A binder for this site on an ATP-binding protein from Bacillaceae has to cover nonpolar side chains on a set of strands while accommodating the charged and polar groups around them. The starting design, an 80-residue minibinder, meets this surface with helices 1 and 3.

Target sequence: MKASIEANIRHPRELRDVRRKYSPYLSKYYGNDQLLVDASITEAVRNAWVHGHHERTDYPVLLKIHFLHKRLLVRIYDHGDGFDWRPYQVTGDVKHWFPSVEDLDESGRGITLMLRVMDVLRYNEKGNECLLMKKYLNQE

Starting binder: HLTVAEINDRIKKIMDDVFDALEEIRKKSKTKDELRKKGNALIEKTKQFFGKLPLSEESKNLVKNLSRFLELFVDYQASQ

Predicted starting complex, target first:
């Protein structure tokens, strides 16, 4: 069973092909929560695409997914050569990036959902790498 | 003799244990500097352990990729 998946995503359509590879593992390890976990991965990829490279759609987003024995790890890396990936405070202060509640409603809901679903949602200091982690439901 | 798939499965099991140890270090550390120092020390020991093994290139790449997750885990928590 191959439980490590890497992809360079140059267009949102390409995530569908990657999803076919990881969906069976989400079903296996997360059962009823599988769609929420998939939504979290999808939102993290969309954020890298939109916020890191929105004017440079030819830059790929690197997606790495590893199913360990106890946890899922997802790394999303954007190659913004001239991009400011603004620091995002995962611990809840989205006002730093979205100055009004109305601007937060669509993106803020996706980020809030990811924070509620995943055990870890973290960016590096530069803001071009994202770590998602979630332990499996049945650890023993 | 273990296959590459069997070796990779053992690498993943060891990395799970390292993540558990990093979470324990986070819980027990009193400062961000202590977390960074202890976390990076554990990551270095982990890299040295795998570096001594006669791993295939595929398995070396797996260790490299999973080690990057460990680094992000420590750096991010220590920076917040």
């Amino acid at each position: 069973m191959k439980a490590s998946i890497e992809a360079n995503i140059r267009h949102p359509r390409e995530l569908r092909d990657v999803r076919r590879k990881y969906s069976p593992y989400l079903s296996k390890y997360y059962g009823n929560d599988q769609l929420l976990v998939d939504a979290s991965i999808t939102e993290a990829v969309r954020n890298a695409w939109v916020h890191g490279h929105h004017e440079r759609t030819d830059y790929p987003v690197l997606l790495k997914i590893h199913f360990l024995h106890k946890r899922l790890l997802v790394r999303i890396y954007d190659h913004g050569d001239g991009f400011d990936w603004r620091p995002y405070q995962v611990t809840g202060d989205v006002k730093h990036w979205f100055p009004s509640v109305e601007d937060l409603d669509e993106s803020g809901r996706g980020i809030t959902l990811m924070l509620r679903v995943m055990d870890v949602l973290r960016y590096n200091e530069k803001g071009n790498e994202c770590l998602l982690m979630k332990k499996y439901l049945n650890q023993e | 003799h273990l296959t590459v798939a069997e070796i990779n499965d053992r690498i993943k099991k060891i990395m799970d244990d390292v993540f558990d140890a990093l979470e324990e270090i986070r819980k027990k550390s009193k400062t961000k500097d202590e977390l960074r120092k202890k976390g990076n020390a554990l990551i270095e020991k982990t890299k040295q352990f795998f570096g001594k093994l006669p791993l295939s290139e595929e398995s070396k790449n797996l260790v490299k990729n999973l080690s990057r997750f460990l680094e992000l885990f420590v750096d991010y928590q220590a920076s917040q």

All structures and binding outcomes here come from computed models of the complex, and none is measured. Each variant makes one or more swaps in the baseline, the best binder up to that point.

## Variant 1

The swaps are K to R at position 12 and D to N at position 20, both in helix 1. K12 touches target S4 and L68, while D20 forms salt bridges with target K70 and R71. Modeling suggests that the binder loses affinity.

R12 keeps the lysine's partners, but neutral N20 makes only a hydrogen bond to R71. The missing charge is a plausible cause, though neither swap is tested alone.

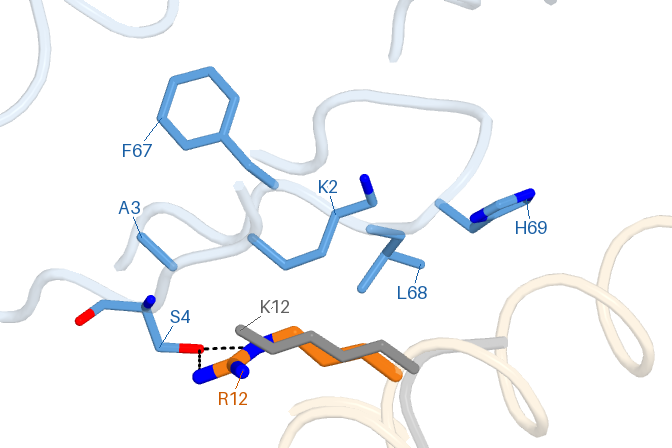
K to R at position 12 near target S4 and L68, with the old side chain gray, the new one orange and target residues blue. Here and below, any dashes link polar atoms that lie close in one sampled model; a bond that most other predictions lack is treated as absent in the text.

## Variant 2

Helix 3 takes L to M at position 72 and Y to W at position 76. L72 rests against target E129 and L131, and Y76 against target V90 and R122. Relative to the baseline, this variant is predicted to bind far better, and both swaps carry forward.

M72 keeps the same neighbors, while W76 lies on target V120 and R122. The broader ring may cover the strand more effectively, but the gain belongs to the pair.

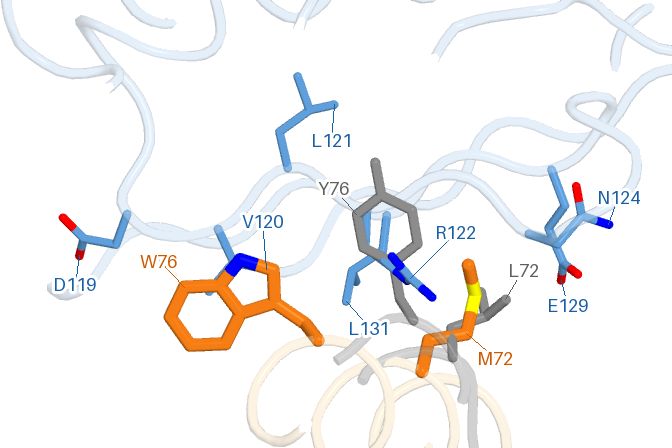
L to M at position 72 and Y to W at position 76, with target V120, R122, E129 and L131.

## Variant 3

R to Q at position 68 replaces a helix 3 arginine that pairs with target E129 but sits against the like-charged target R75. The computed result is a loss in binding relative to the baseline.

Q68 only grazes R75, and binder N65 loses its hydrogen bond to target E6. The salt bridge seems to be worth more than any repulsion costs.

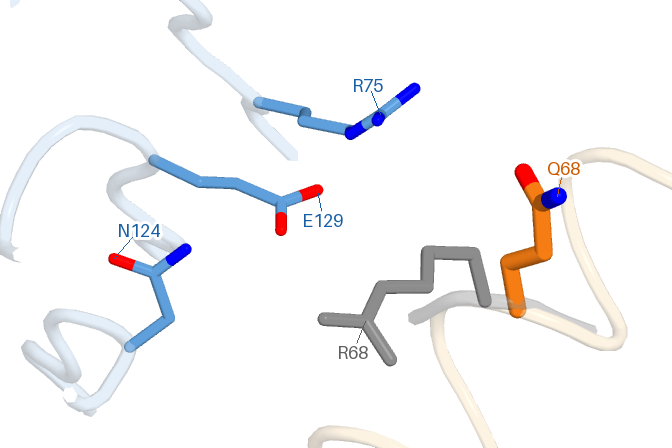
R to Q at position 68, with target R75 and E129.

## Variant 4

This variant combines D to Q at position 9 with S to Y at position 79. D9 in helix 1 hydrogen-bonds to target H69, and S79 in helix 3 scarcely reaches target R122. It is predicted to bind the target worse.

Y79 gains contact with target W85 and R122, but Q9 loses the hydrogen bond. The added packing may not repay that loss, although either swap could be responsible.

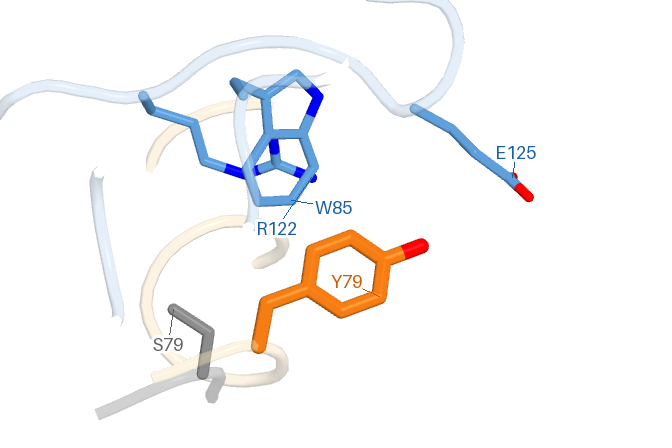
S to Y at position 79, with target W85 and R122.

## Variant 5

Helix 3 receives F to L at position 73 and D to A at position 75. F73 covers target V120 and M133, and D75 forms a salt bridge with target R122. The models suggest that affinity falls.

The new leucine touches target L131 instead, and A75 has no lasting partner. Binder F19 and W76 also lose some packing, so the phenylalanine may help organize a shared nonpolar cluster. The lost salt bridge could matter too.

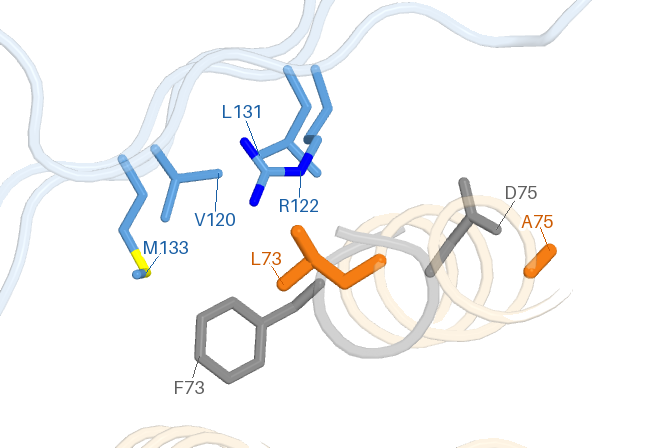
F to L at position 73 and D to A at position 75, with target V120, R122, L131 and M133.

## Variant 6

The swaps are F to I at position 19 and D to P at position 20, in helix 1. F19 nestles among target L68, R71, L73 and M133, while D20 pairs with target K70 and R71. Compared with the baseline, predicted binding is far worse.

The binder cannot be placed reliably, so its new contacts are unknown. Proline tends to disrupt helices and isoleucine lacks the ring's reach, and either could contribute.

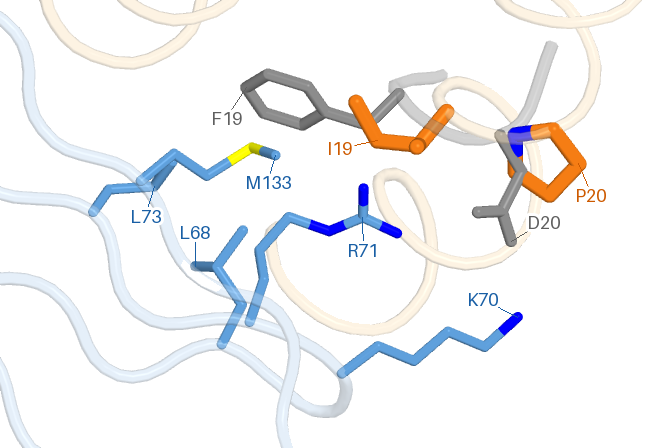
F to I at position 19 and D to P at position 20, overlaid on the baseline pose near target K70, R71 and L73.

## Variant 7

F to D at position 19 changes only the ring that meets target L68, R71, L73 and M133. The result is a large loss in modeled binding.

No dependable bound arrangement emerges. A short, charged side chain presumably gives up the packing and is costly to bury among leucines and methionine, even with an arginine nearby.

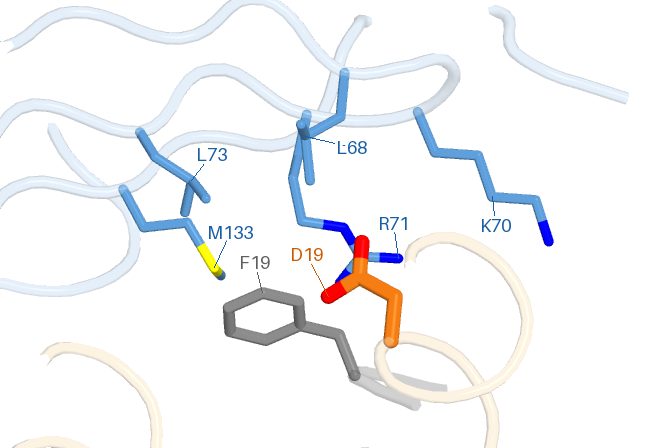
F to D at position 19, overlaid on the baseline pose near target L68, R71, L73 and M133.

## Variant 8

D to N at position 16 alters a helix 1 residue that hydrogen-bonds to the backbone of target H69 and K70 and forms a salt bridge with target R71. The variant is expected to bind the target worse.

N16 stays against this loop and hydrogen-bonds to K70 and R71, but the salt bridge and the bond to H69 disappear. Since the two side chains are similar in shape, the carboxylate is probably what counts.

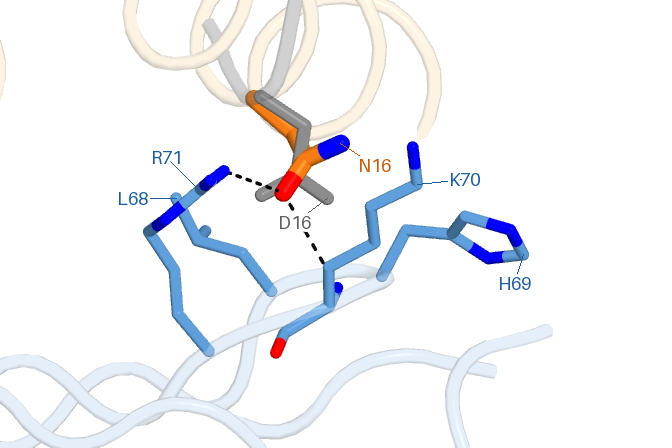
D to N at position 16, with target H69, K70 and R71.

## Variant 9

W to G at position 76 removes the helix 3 side chain lying on target V120 and R122. Modeling suggests a large drop in affinity.

The complex is too uncertain to read contacts from. Glycine probably leaves that patch uncovered, and it may also loosen the helix.

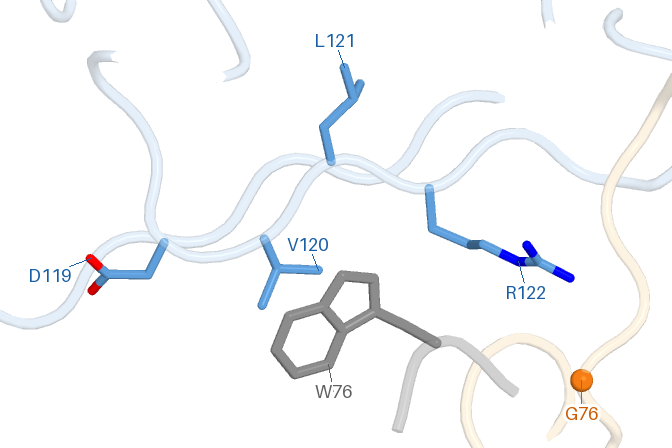
W to G at position 76, overlaid on the baseline pose near target V120 and R122.

## Variant 10

F to V at position 19 comes with L to F at position 62. F19 contacts target L68, R71, L73 and M133, while L62 in helix 3 just brushes target S4 and H66. Relative to the baseline, the pair is predicted to bind worse.

V19 reaches only R71, and F62 leans on H66. Valine looks too short for the nonpolar patch, but this variant cannot apportion the loss.

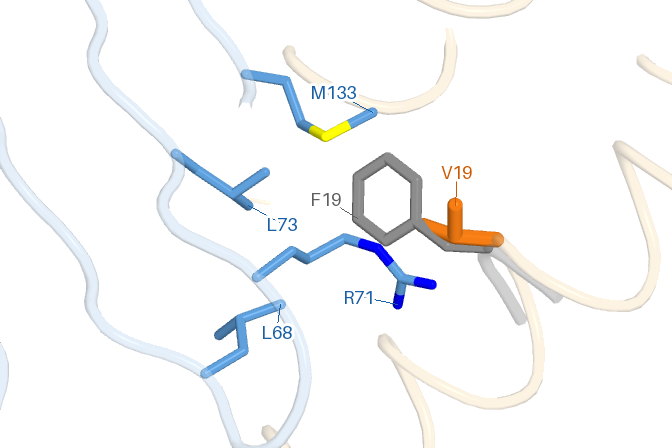
F to V at position 19, with target L68, R71, L73 and M133.

## Variant 11

The swaps are D to E at position 20 and N to E at position 65. D20 pairs with target K70 and R71, and N65 in helix 3 hydrogen-bonds to target E6 and K64. Computed binding is about level with the baseline, which stays unchanged.

E20 preserves the salt bridges, while E65 trades its hydrogen bonds for salt bridges to target K64 and R75. Such pairs may add little once the cost of taking charges out of water is paid.

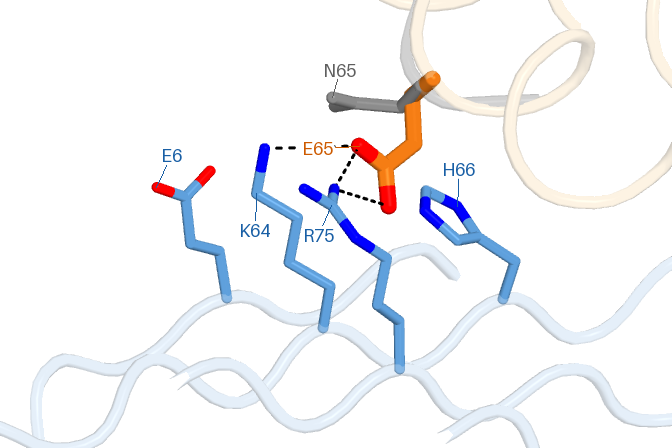
N to E at position 65, with target E6, K64 and R75.

## Variant 12

L to F at position 62 now appears alone, replacing a leucine in marginal contact with target S4 and H66. The variant binds the target worse in the models.

F62 again meets H66, and binder K12 loses its hydrogen bonds to target K2, A3 and S4. The ring may disturb the target's N-terminal segment, but the contacts do not settle the cause.

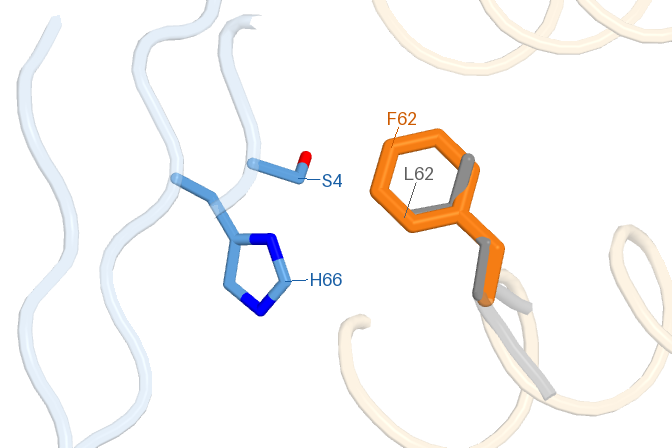
L to F at position 62, with target S4 and H66.

## Variant 13

L to T at position 66 changes a helix 3 residue seated against target H66 and L68. Modeling suggests that the binder loses a great deal of affinity.

T66 retains H66 but no longer reaches L68. The shorter, more polar side chain probably leaves a gap over nonpolar surface.

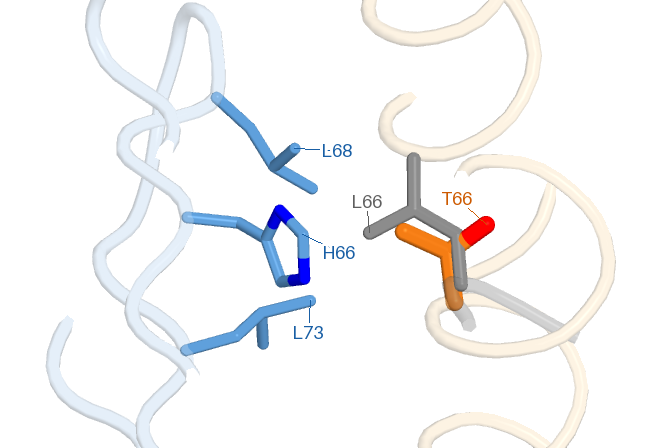
L to T at position 66, with target H66 and L68.

## Variant 14

F to M at position 19 puts a flexible chain where the ring touches target L68, R71, L73 and M133. Against the baseline, it is expected to bind worse.

M19 keeps only R71 and L73, and binder F73 also loses target M133. Together with the other swaps here, this suggests that the ring's shape matters as well as its nonpolar character.

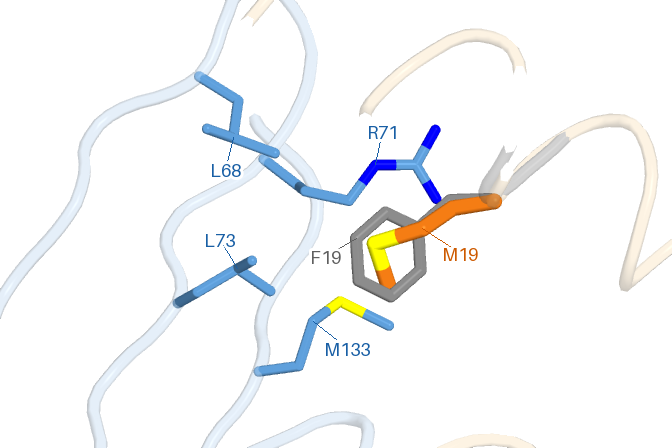
F to M at position 19, with target L68, R71, L73 and M133.

## Variant 15

K to G at position 12 removes a helix 1 side chain that lies against target L68 and hydrogen-bonds to target S4 and the backbone of K2 and A3. The result is a predicted gain in binding, and the swap joins the baseline.

G12 itself makes little contact, but target M1 now hydrogen-bonds to binder D9 and rests on binder L62. Removing the lysine apparently makes room for the target's N terminus.

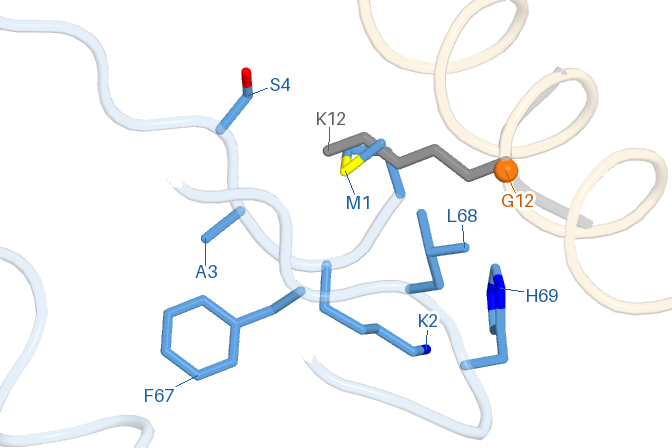
K to G at position 12, with target M1, K2, A3, S4 and L68.

## Variant 16

Helix 3 takes F to S at position 73 and S to Y at position 79. F73 sits on target V120 and M133, and S79 skims target R122. The variant is predicted to bind the target worse.

Y79 settles against R122, but S73 hardly engages the target. Binder F19 loses M133, and binder W76 loses V120 and R122. This again suggests that F73 supports its neighbors, although Y79 may share the blame.

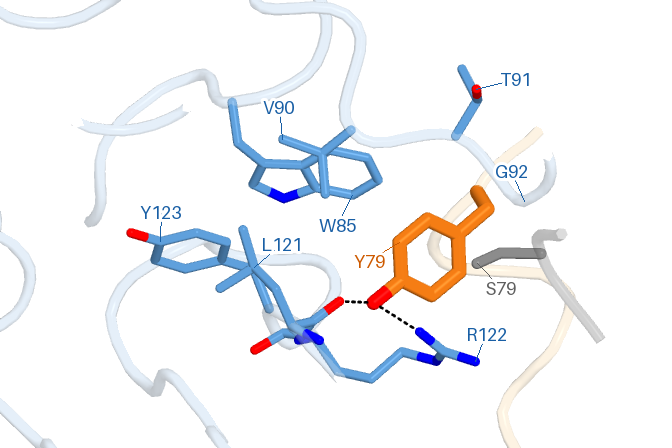
S to Y at position 79 near target W85 and R122, with the old binder overlaid on the new pose.

## Variant 17

F to N at position 69 replaces a helix 3 ring that spans target H66, L73, V74, R75 and L131. Modeling suggests that the binder gains affinity, and the swap is kept.

N69 still touches L73 and L131 and adds a hydrogen bond to R75. Binder N65 also bonds to R75, and binder N61 to target E6. The smaller amide seems to allow a polar network at the edge of the nonpolar patch.

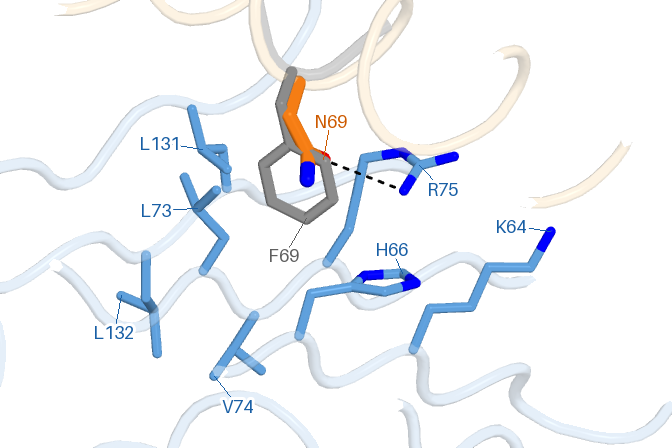
F to N at position 69, with target L73, R75 and L131.

## What the predictions favor

The best design combines K to G at position 12, F to N at position 69, L to M at position 72 and Y to W at position 76. Its interface is modeled with confidence, and it is predicted to bind far better than the start.

Best binder: HLTVAEINDRIGKIMDDVFDALEEIRKKSKTKDELRKKGNALIEKTKQFFGKLPLSEESKNLVKNLSRNLEMFVDWQASQ

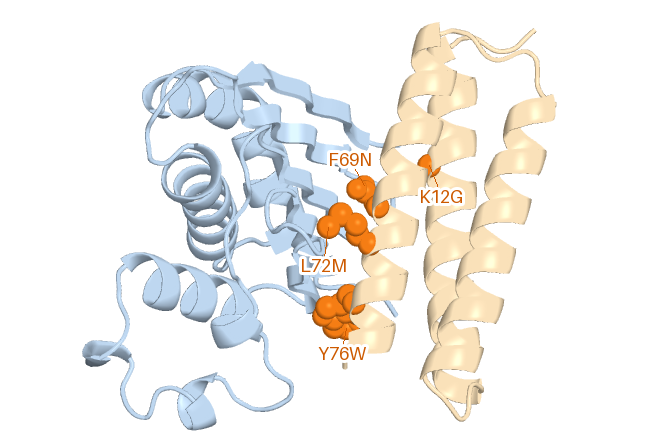
The whole final complex, with the target pale blue, the binder pale orange and side chains that differ from the start as orange spheres.

The predictions favor a nonpolar core of binder F19, L66 and W76, probably supported by M72 and F73, whose effects are never isolated. Around it they favor complementary charges: binder D16 and apparently either acid at position 20 facing target K70 and R71, and binder R68 facing target E129. Smaller residues are preferred in two places, with glycine at position 12 leaving room for the target's N terminus and asparagine at position 69 bonding to target R75.

The models argue against replacing the ring at position 19, shrinking positions 66 or 76, neutralizing positions 16 or 68, and putting phenylalanine at position 62. Proline within helix 1 and smaller residues at position 73 also look unfavorable, though that evidence comes only from paired swaps.